# Nanobody design against a DUF4176 domain-containing protein

This site on a DUF4176 domain-containing protein from Bacilli posed a problem of mixed chemistry. Its loops and strands set isoleucine, leucine and methionine beside charged side chains and exposed backbone. A binder had to cover the greasy parts while compensating any polar groups it cut off from water.

Target sequence: MDKTSLLPIGSVVYLNEGIIPLMIVARQPIIRIDNEECYLDYAAINQMTGLINVQEFAYFNNEDIRDVVYTGYVGENEERTLAALKEWVMKNKNVSKGKVSDVIAN

Starting nanobody (VHH): EVQLVESGGGLVQPGRSLTLSCAASGFTFIDYGMGWYRQAPGKQRELVAAITIGGTNYADSVKGRFTISRDNAKNSIYLQMNSLRPEDTALYYCAAQSYSLLTKYWGQGTQVTVSS

Predicted starting complex, target first:
Amino acid sequence: MDKTSLLPIGSVVYLNEGIIPLMIVARQPIIRIDNEECYLDYAAINQMTGLINVQEFAYFNNEDIRDVVYTGYVGENEERTLAALKEWVMKNKNVSKGKVSDVIAN
Amino acid sequence: EVQLVESGGGLVQPGRSLTLSCAASGFTFIDYGMGWYRQAPGKQRELVAAITIGGTNYADSVKGRFTISRDNAKNSIYLQMNSLRPEDTALYYCAAQSYSLLTKYWGQGTQVTVSS
Repeated sequence: MDKTSLLPIGSVVYLNEGIIPLMIVARQPIIRIDNEECYLDYAAINQMTGLINVQEFAYFNNEDIRDVVYTGYVGENEERTLAALKEWVMKNKNVSKGKVSDVIAN
Repeated sequence: EVQLVESGGGLVQPGRSLTLSCAASGFTFIDYGMGWYRQAPGKQRELVAAITIGGTNYADSVKGRFTISRDNAKNSIYLQMNSLRPEDTALYYCAAQSYSLLTKYWGQGTQVTVSS
């Protein structure tokens, strides 16, 4: 399984148990959980309203996605961007990958 | 105290209809998108229908047969289930998710059993 195969920025998804469509605004975000840094595949905002509050990000991984309803723009640099993101993971094995269950939002 | 209380489940014959209700309390109802999910034994919980400020959304397996509706005055949502099939048998959950994405609530579920 290619854990660094990421959807483009601007993609719209529903999560496994999500009601609200989310728009992806970040790939491989680094966040802090219990004083430890981790990364996830995506950060997203409410697609219907946009970013109304700077703390209104949903964080999730590929396995948390139920539906991809729109795939965002794929520019000519996409392949190079994905390679750079994969390289970062390989060089930063001390930063663990988080899970949705680790991110307290509710 | 937040509560989502489902009702209306039961045992019905194939081809018949049921209406599920979910009464919400303890939060500002209009700030939340609402939905129905179901889970059959040994399967993952799946979306059935959702209703938000953006409209309604249905799983392909229920389109044309199920209708979600919302009554903000009664803090309630409903699921009209027509032409029921044995594969609709599941525990049906009401769910709420704030438009701020910060909170999500689940009900305890109501059982729907479709069998001869």

Numbering is sequential along each chain and follows no antibody scheme. All structures and changes in binding described here were computed, and none was measured.

In the starting model, the binder's Q97, Y99 and L101 in CDR3 gathered around target I20, while T52 and I53 in CDR2 lay against target M48. Framework residues Y37, R45 and W106 met target E17, with R45 forming a salt bridge. Each candidate was made from, and compared with, the template, meaning the best design up to that point.

## CDR3 against the target loops

In the presence of K104R, predicted binding appeared unaffected. The CDR3 lysine had hydrogen-bonded to the backbone of target E17, and arginine kept that bond while also leaning against the residue. The two long, positive side chains seemed to do much the same job, and the lysine stayed.

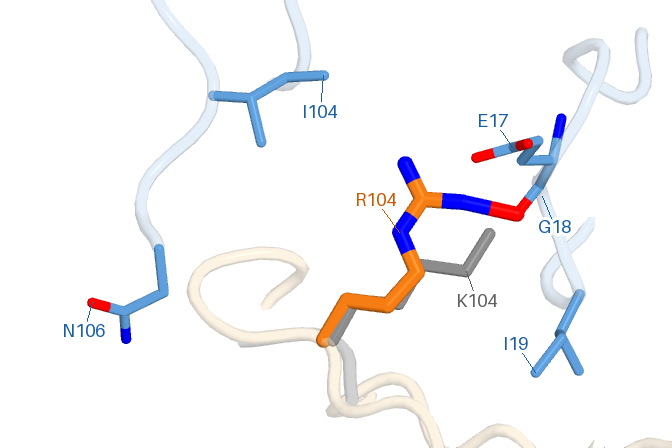
K104R beside target E17, G18 and I19, with the old side chain in gray, the new one in orange and target residues in blue. These views use one predicted model apiece and draw its polar contacts as dashes; the text follows the consensus of the predictions, so the two can differ.

In the computational screen, Y99R was predicted to weaken binding greatly. The CDR3 tyrosine had rested against target I20 and M48, with its backbone hydrogen-bonded to target N46. The arginine candidate could not be placed reliably, plausibly because a flexible, charged group was a poor substitute for a ring on that hydrophobic surface.

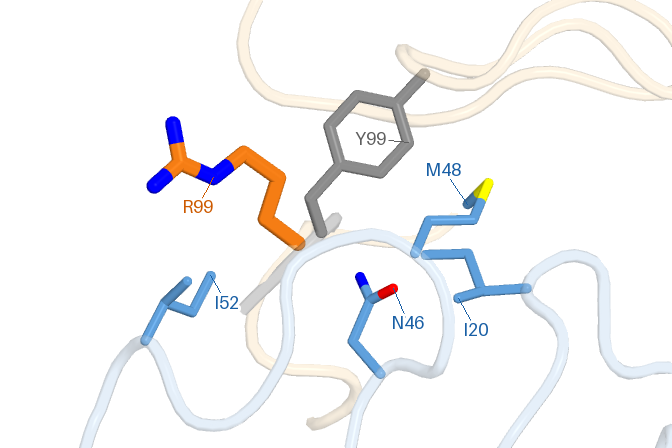
Y99R with target I20, N46, M48 and I52.

The L102M candidate's predicted affinity was maintained. This CDR3 leucine had only grazed target A105, and methionine lay against target E56 instead. Trading one apparently minor contact for another brought no clear benefit, so the swap was not kept.

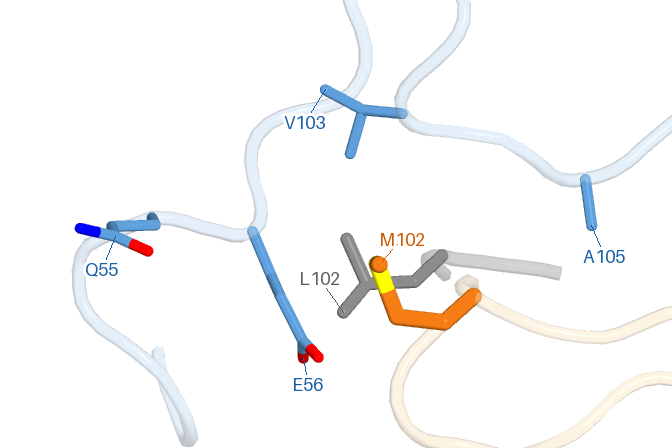
L102M with target Q55, E56 and A105.

Next to the template, the Q97F candidate was predicted to bind worse. The binder's glutamine had touched target I19 and I20 and hydrogen-bonded to the backbone of I19. Phenylalanine cannot make that bond, which may explain the loss, although the modeled arrangement was too uncertain to confirm it.

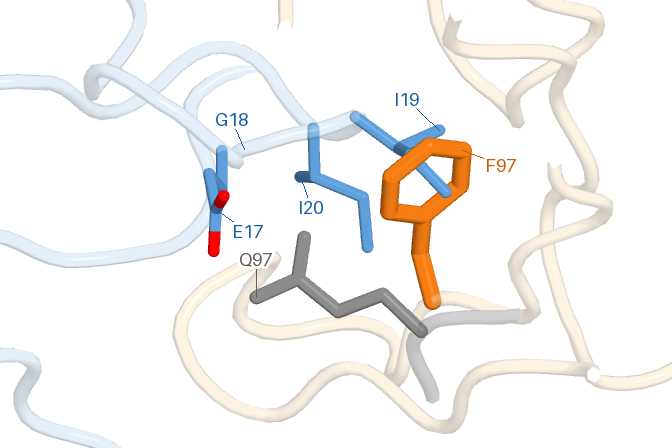
Q97F laid onto the earlier design's pose, with target E17, G18, I19 and I20.

## CDR1, CDR2 and CDR3 around target I19 and M48

Modeling suggested that G33S with L101I greatly loosened binding relative to the template. G33 in CDR1 had sat just within reach of target I19, while L101 in CDR3 had nestled among target I20, L22, I45 and N46. No dependable pose emerged. Crowding by the serine or a poor fit of the β-branched isoleucine could have been responsible, and the pair did not separate them.

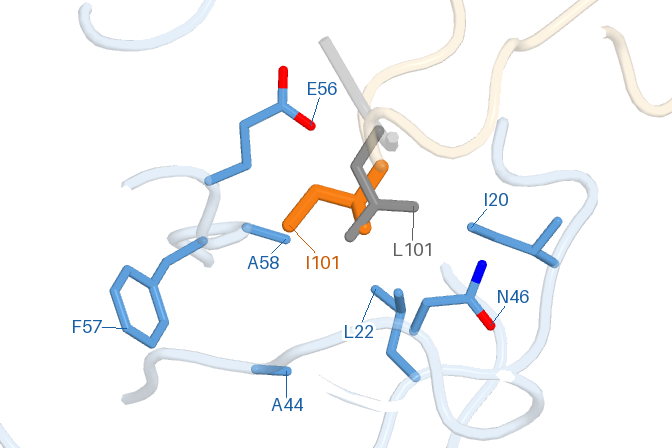
L101I with target I20, L22, N46 and E56.

As a variant of the template, the candidate carrying G54P and S100G was predicted to be a weaker binder. G54 in CDR2 had only brushed target M48, as had S100 in CDR3 with target E56, and the new contacts were uncertain. Proline restricts a backbone and glycine frees it, so either swap might have disturbed a loop's shape.

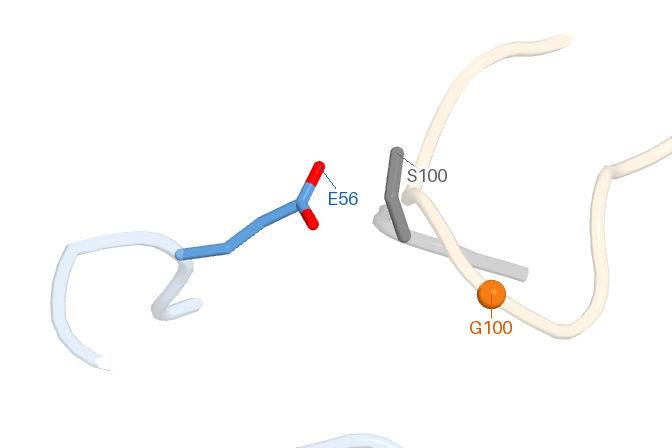
S100G with target E56.

With G54K present, computed binding appeared diminished. A long, charged side chain replaced the glycine near target M48, and no convincing complex resulted. Since both candidates that removed this glycine lost ground, CDR2 may have relied on its small size or backbone freedom.

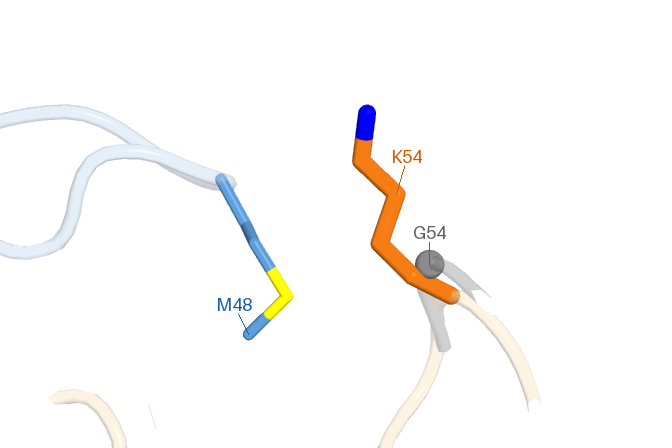
G54K with target M48.

Q97Y was predicted to weaken binding sharply, and its position on the target was unresolved. Tyrosine offered a hydroxyl, but at the far end of a rigid ring. Like phenylalanine, it was probably the wrong shape to reproduce glutamine's bond to the backbone of target I19.

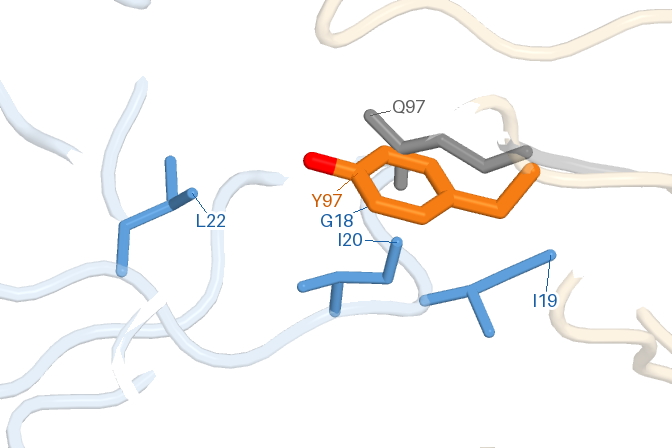
Q97Y laid onto the earlier design's pose, with target G18, I19, I20 and L22.

The G33Q candidate's expected affinity decreased steeply. The CDR1 glycine had made only glancing contact with target I19, and the glutamine's contacts could not be established. Together with the earlier serine candidate, this hinted that there was little room for a side chain here.

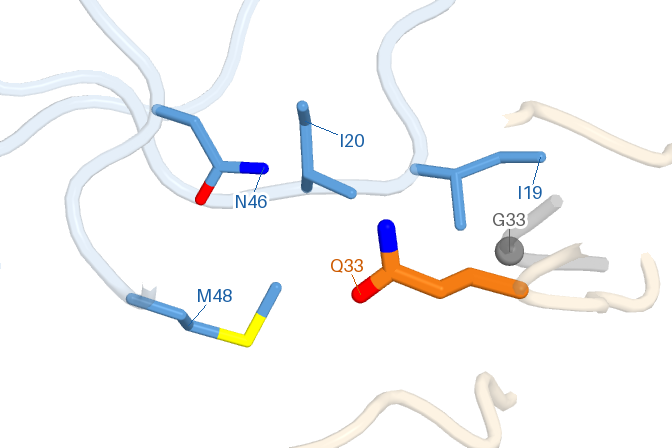
G33Q with target I19, I20, N46 and M48.

Compared with the template, the A96I candidate was predicted to bind far worse. The alanine at the base of CDR3 had scarcely reached target I19, and no trustworthy pose was found with isoleucine. The contacts did not explain the loss, though extra bulk might have distorted the loop's footing.

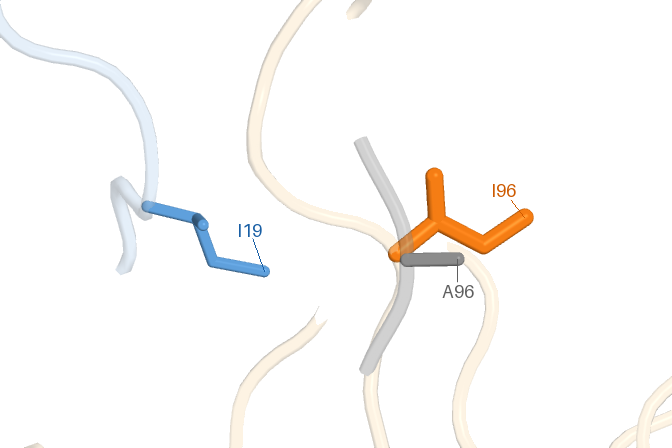
A96I laid onto the earlier design's pose, with target I19.

The modeling indicated that Q97R with S100G loosened binding greatly. The swaps removed the glutamine that held target I19 and I20 and the serine that skimmed target E56, leaving the complex ill defined. The result fitted the other losses at binder position 97, but S100G was never tried alone and may have contributed.

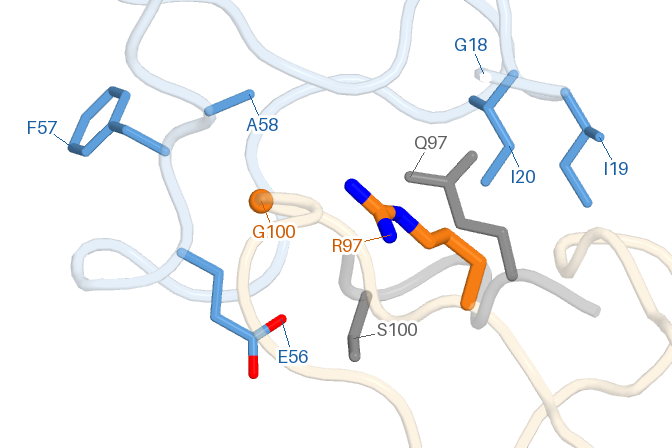
Q97R and S100G with target I19, I20 and E56.

The S98I candidate was computed to be a much weaker binder than the template. This CDR3 serine had lain at the fringe of target I20, and the candidate had no reliable pose. So little direct contact was at stake that an effect on loop conformation seemed the likelier cause.

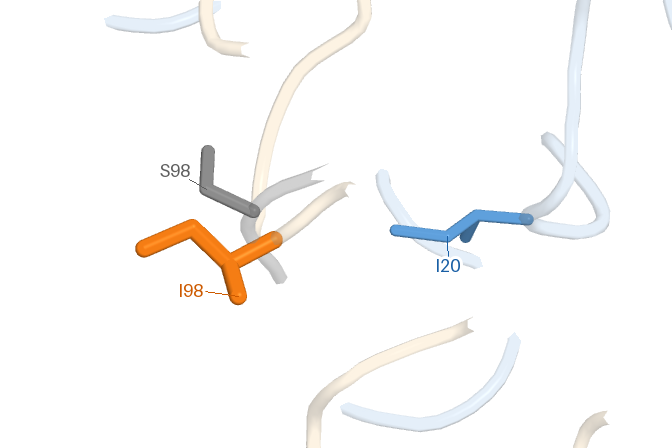
S98I with target I20.

## The flanks of CDR3

In the presence of T103I, predicted binding appeared diminished. The binder's threonine had no lasting contact with the target, and the candidate could not be positioned with confidence. The contacts therefore offered no explanation, and the starting design remained the template.

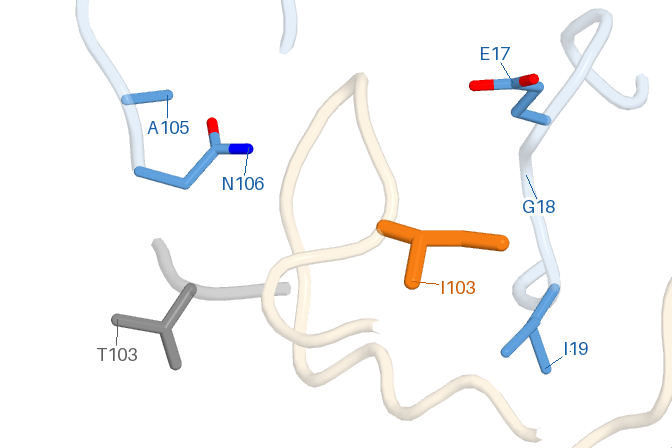
T103I laid onto the earlier design's pose, with target E17, G18 and I19.

In the screen, K104L was predicted to strengthen binding greatly. Leucine gave up lysine's hydrogen bond to the backbone of target E17 and settled against target E17 and I19. A compact nonpolar side chain probably suited I19 and the carbon stem of E17 better than lysine or arginine had.

Other contacts moved too. The binder's Y37 shifted a backbone hydrogen bond from target E17 to N16 and lost touch with target I19. The binder's S100 reached target I52, and its L101 left target I20 and met E56. Part of the gain may thus have come from a reseating of CDR3. This candidate became the template.

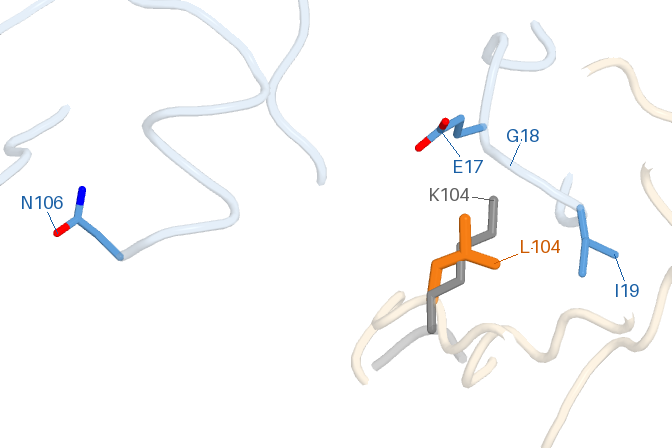
K104L with target E17, G18 and I19.

The S98F candidate's predicted affinity decreased. Phenylalanine found no steady partner where serine had grazed target I20, and the binder's Y37 lost its bond to the backbone of target N16. As with isoleucine, a larger hydrophobic group here seemed to unsettle the interface indirectly, and the serine stayed.

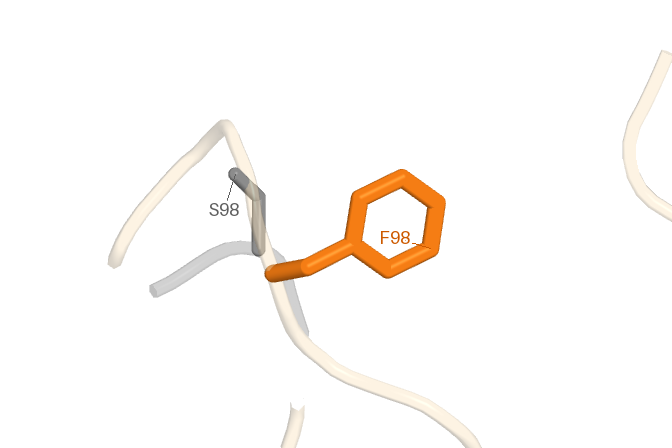
S98F, with no target residue close enough to be drawn.

## CDR2 and the target strands

Next to the template, the N57R candidate was predicted to bind better. The CDR2 asparagine had made no stable contact, whereas arginine lay against target Y14 and formed a salt bridge with target D67. These gains apparently outweighed its closeness to the like charge of target R66. N57R joined K104L in the template.

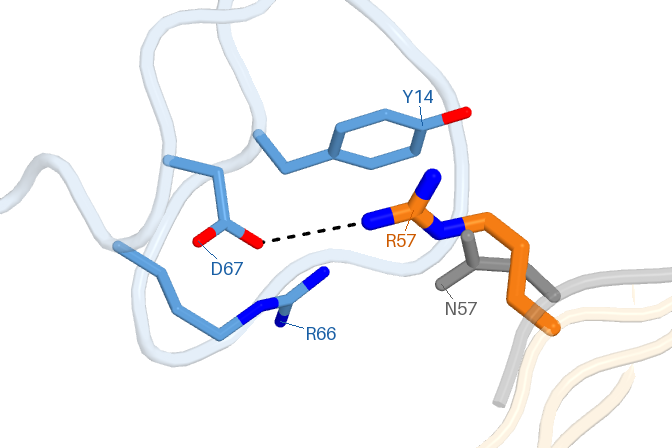
N57R with target Y14, R66 and D67.

## The tip and stem of CDR3

The modeled complex suggested that L102F left binding essentially unchanged. In this template the binder's L102 rested on target L22 and A58, and phenylalanine additionally reached target I20, I45, N46 and F57. The contacts did not show why wider coverage brought no gain. The swap was not kept.

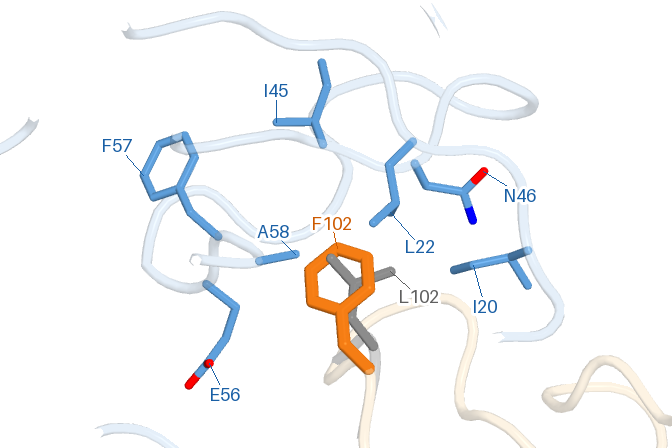
L102F with target I20, L22, I45, N46, F57 and A58.

As a variant of the template, the candidate with L101K and L102Y was predicted to be a stronger binder. Lysine lay against target E56, as leucine had, with no salt bridge seen. Tyrosine covered the same patch as phenylalanine, touched target E56 and hydrogen-bonded to the backbone of target N46.

That bond could explain the difference from L102F, but a positive charge near target E56 might also have helped. Neither swap was tried alone, and both were carried forward.

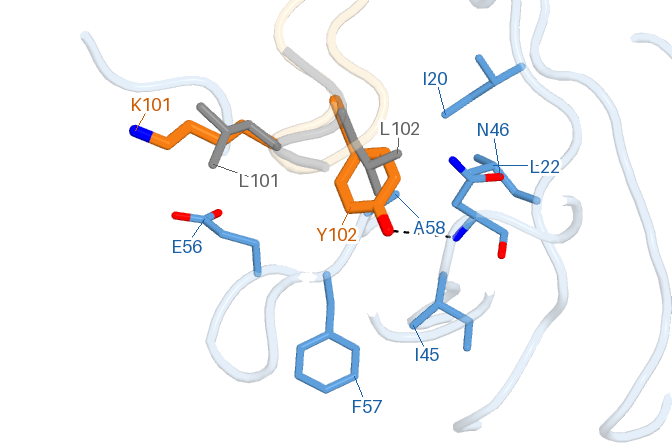
L101K and L102Y with target I20, L22, N46, E56 and F57.

With L104R present, modeled binding appeared diminished. Arginine bonded to the backbone of target N16 but gave up leucine's close fit against target E17 and I19. The binder's Y37 exchanged its bond to the target N16 backbone for bonds to the target E17 backbone and target R66. The added polar contacts apparently did not repay the lost nonpolar ones, so leucine stayed.

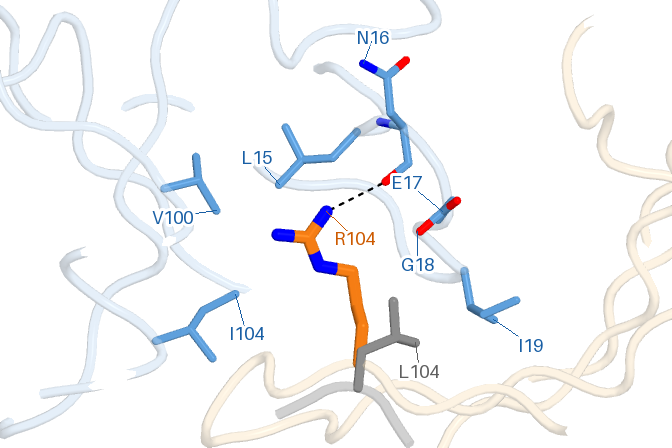
L104R with target N16, E17, G18 and I19.

## The whole interface

The best design overall carried N57R, L101K, L102Y and K104L. It was predicted to bind far better than the starting nanobody, and its interface was modeled with confidence.

Final sequence: EVQLVESGGGLVQPGRSLTLSCAASGFTFIDYGMGWYRQAPGKQRELVAAITIGGTRYADSVKGRFTISRDNAKNSIYLQMNSLRPEDTALYYCAAQSYSKYTLYWGQGTQVTVSS

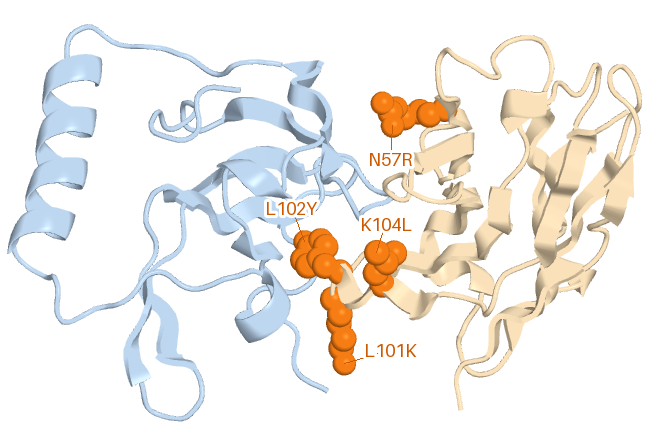
The final complex, with the target in pale blue, the binder in pale orange and side chains that differ from the start as orange spheres.

The predictions favored a binder that combined hydrophobic contact with hydrogen bonds to the target's backbone. In CDR3 this meant glutamine at 97 to bond with target I19 and I20, tyrosine at 99 against target I20 and M48, and leucine at 104 beside target E17 and I19. Tyrosine at 102, on the patch around target L22 and N46, was favored together with lysine at 101. In CDR2, arginine at 57 supplied the reach and charge to engage target Y14 and D67. The binder's Y37, L47, T52, I53 and W106 also lined the interface but were never varied.

The predictions disfavored aromatic residues at binder position 97, arginine at 99 and a positive charge at 104. They also argued against enlarging the binder's G33, G54, A96 or S98, or replacing T103 with isoleucine, even though these residues made little or no contact with the target.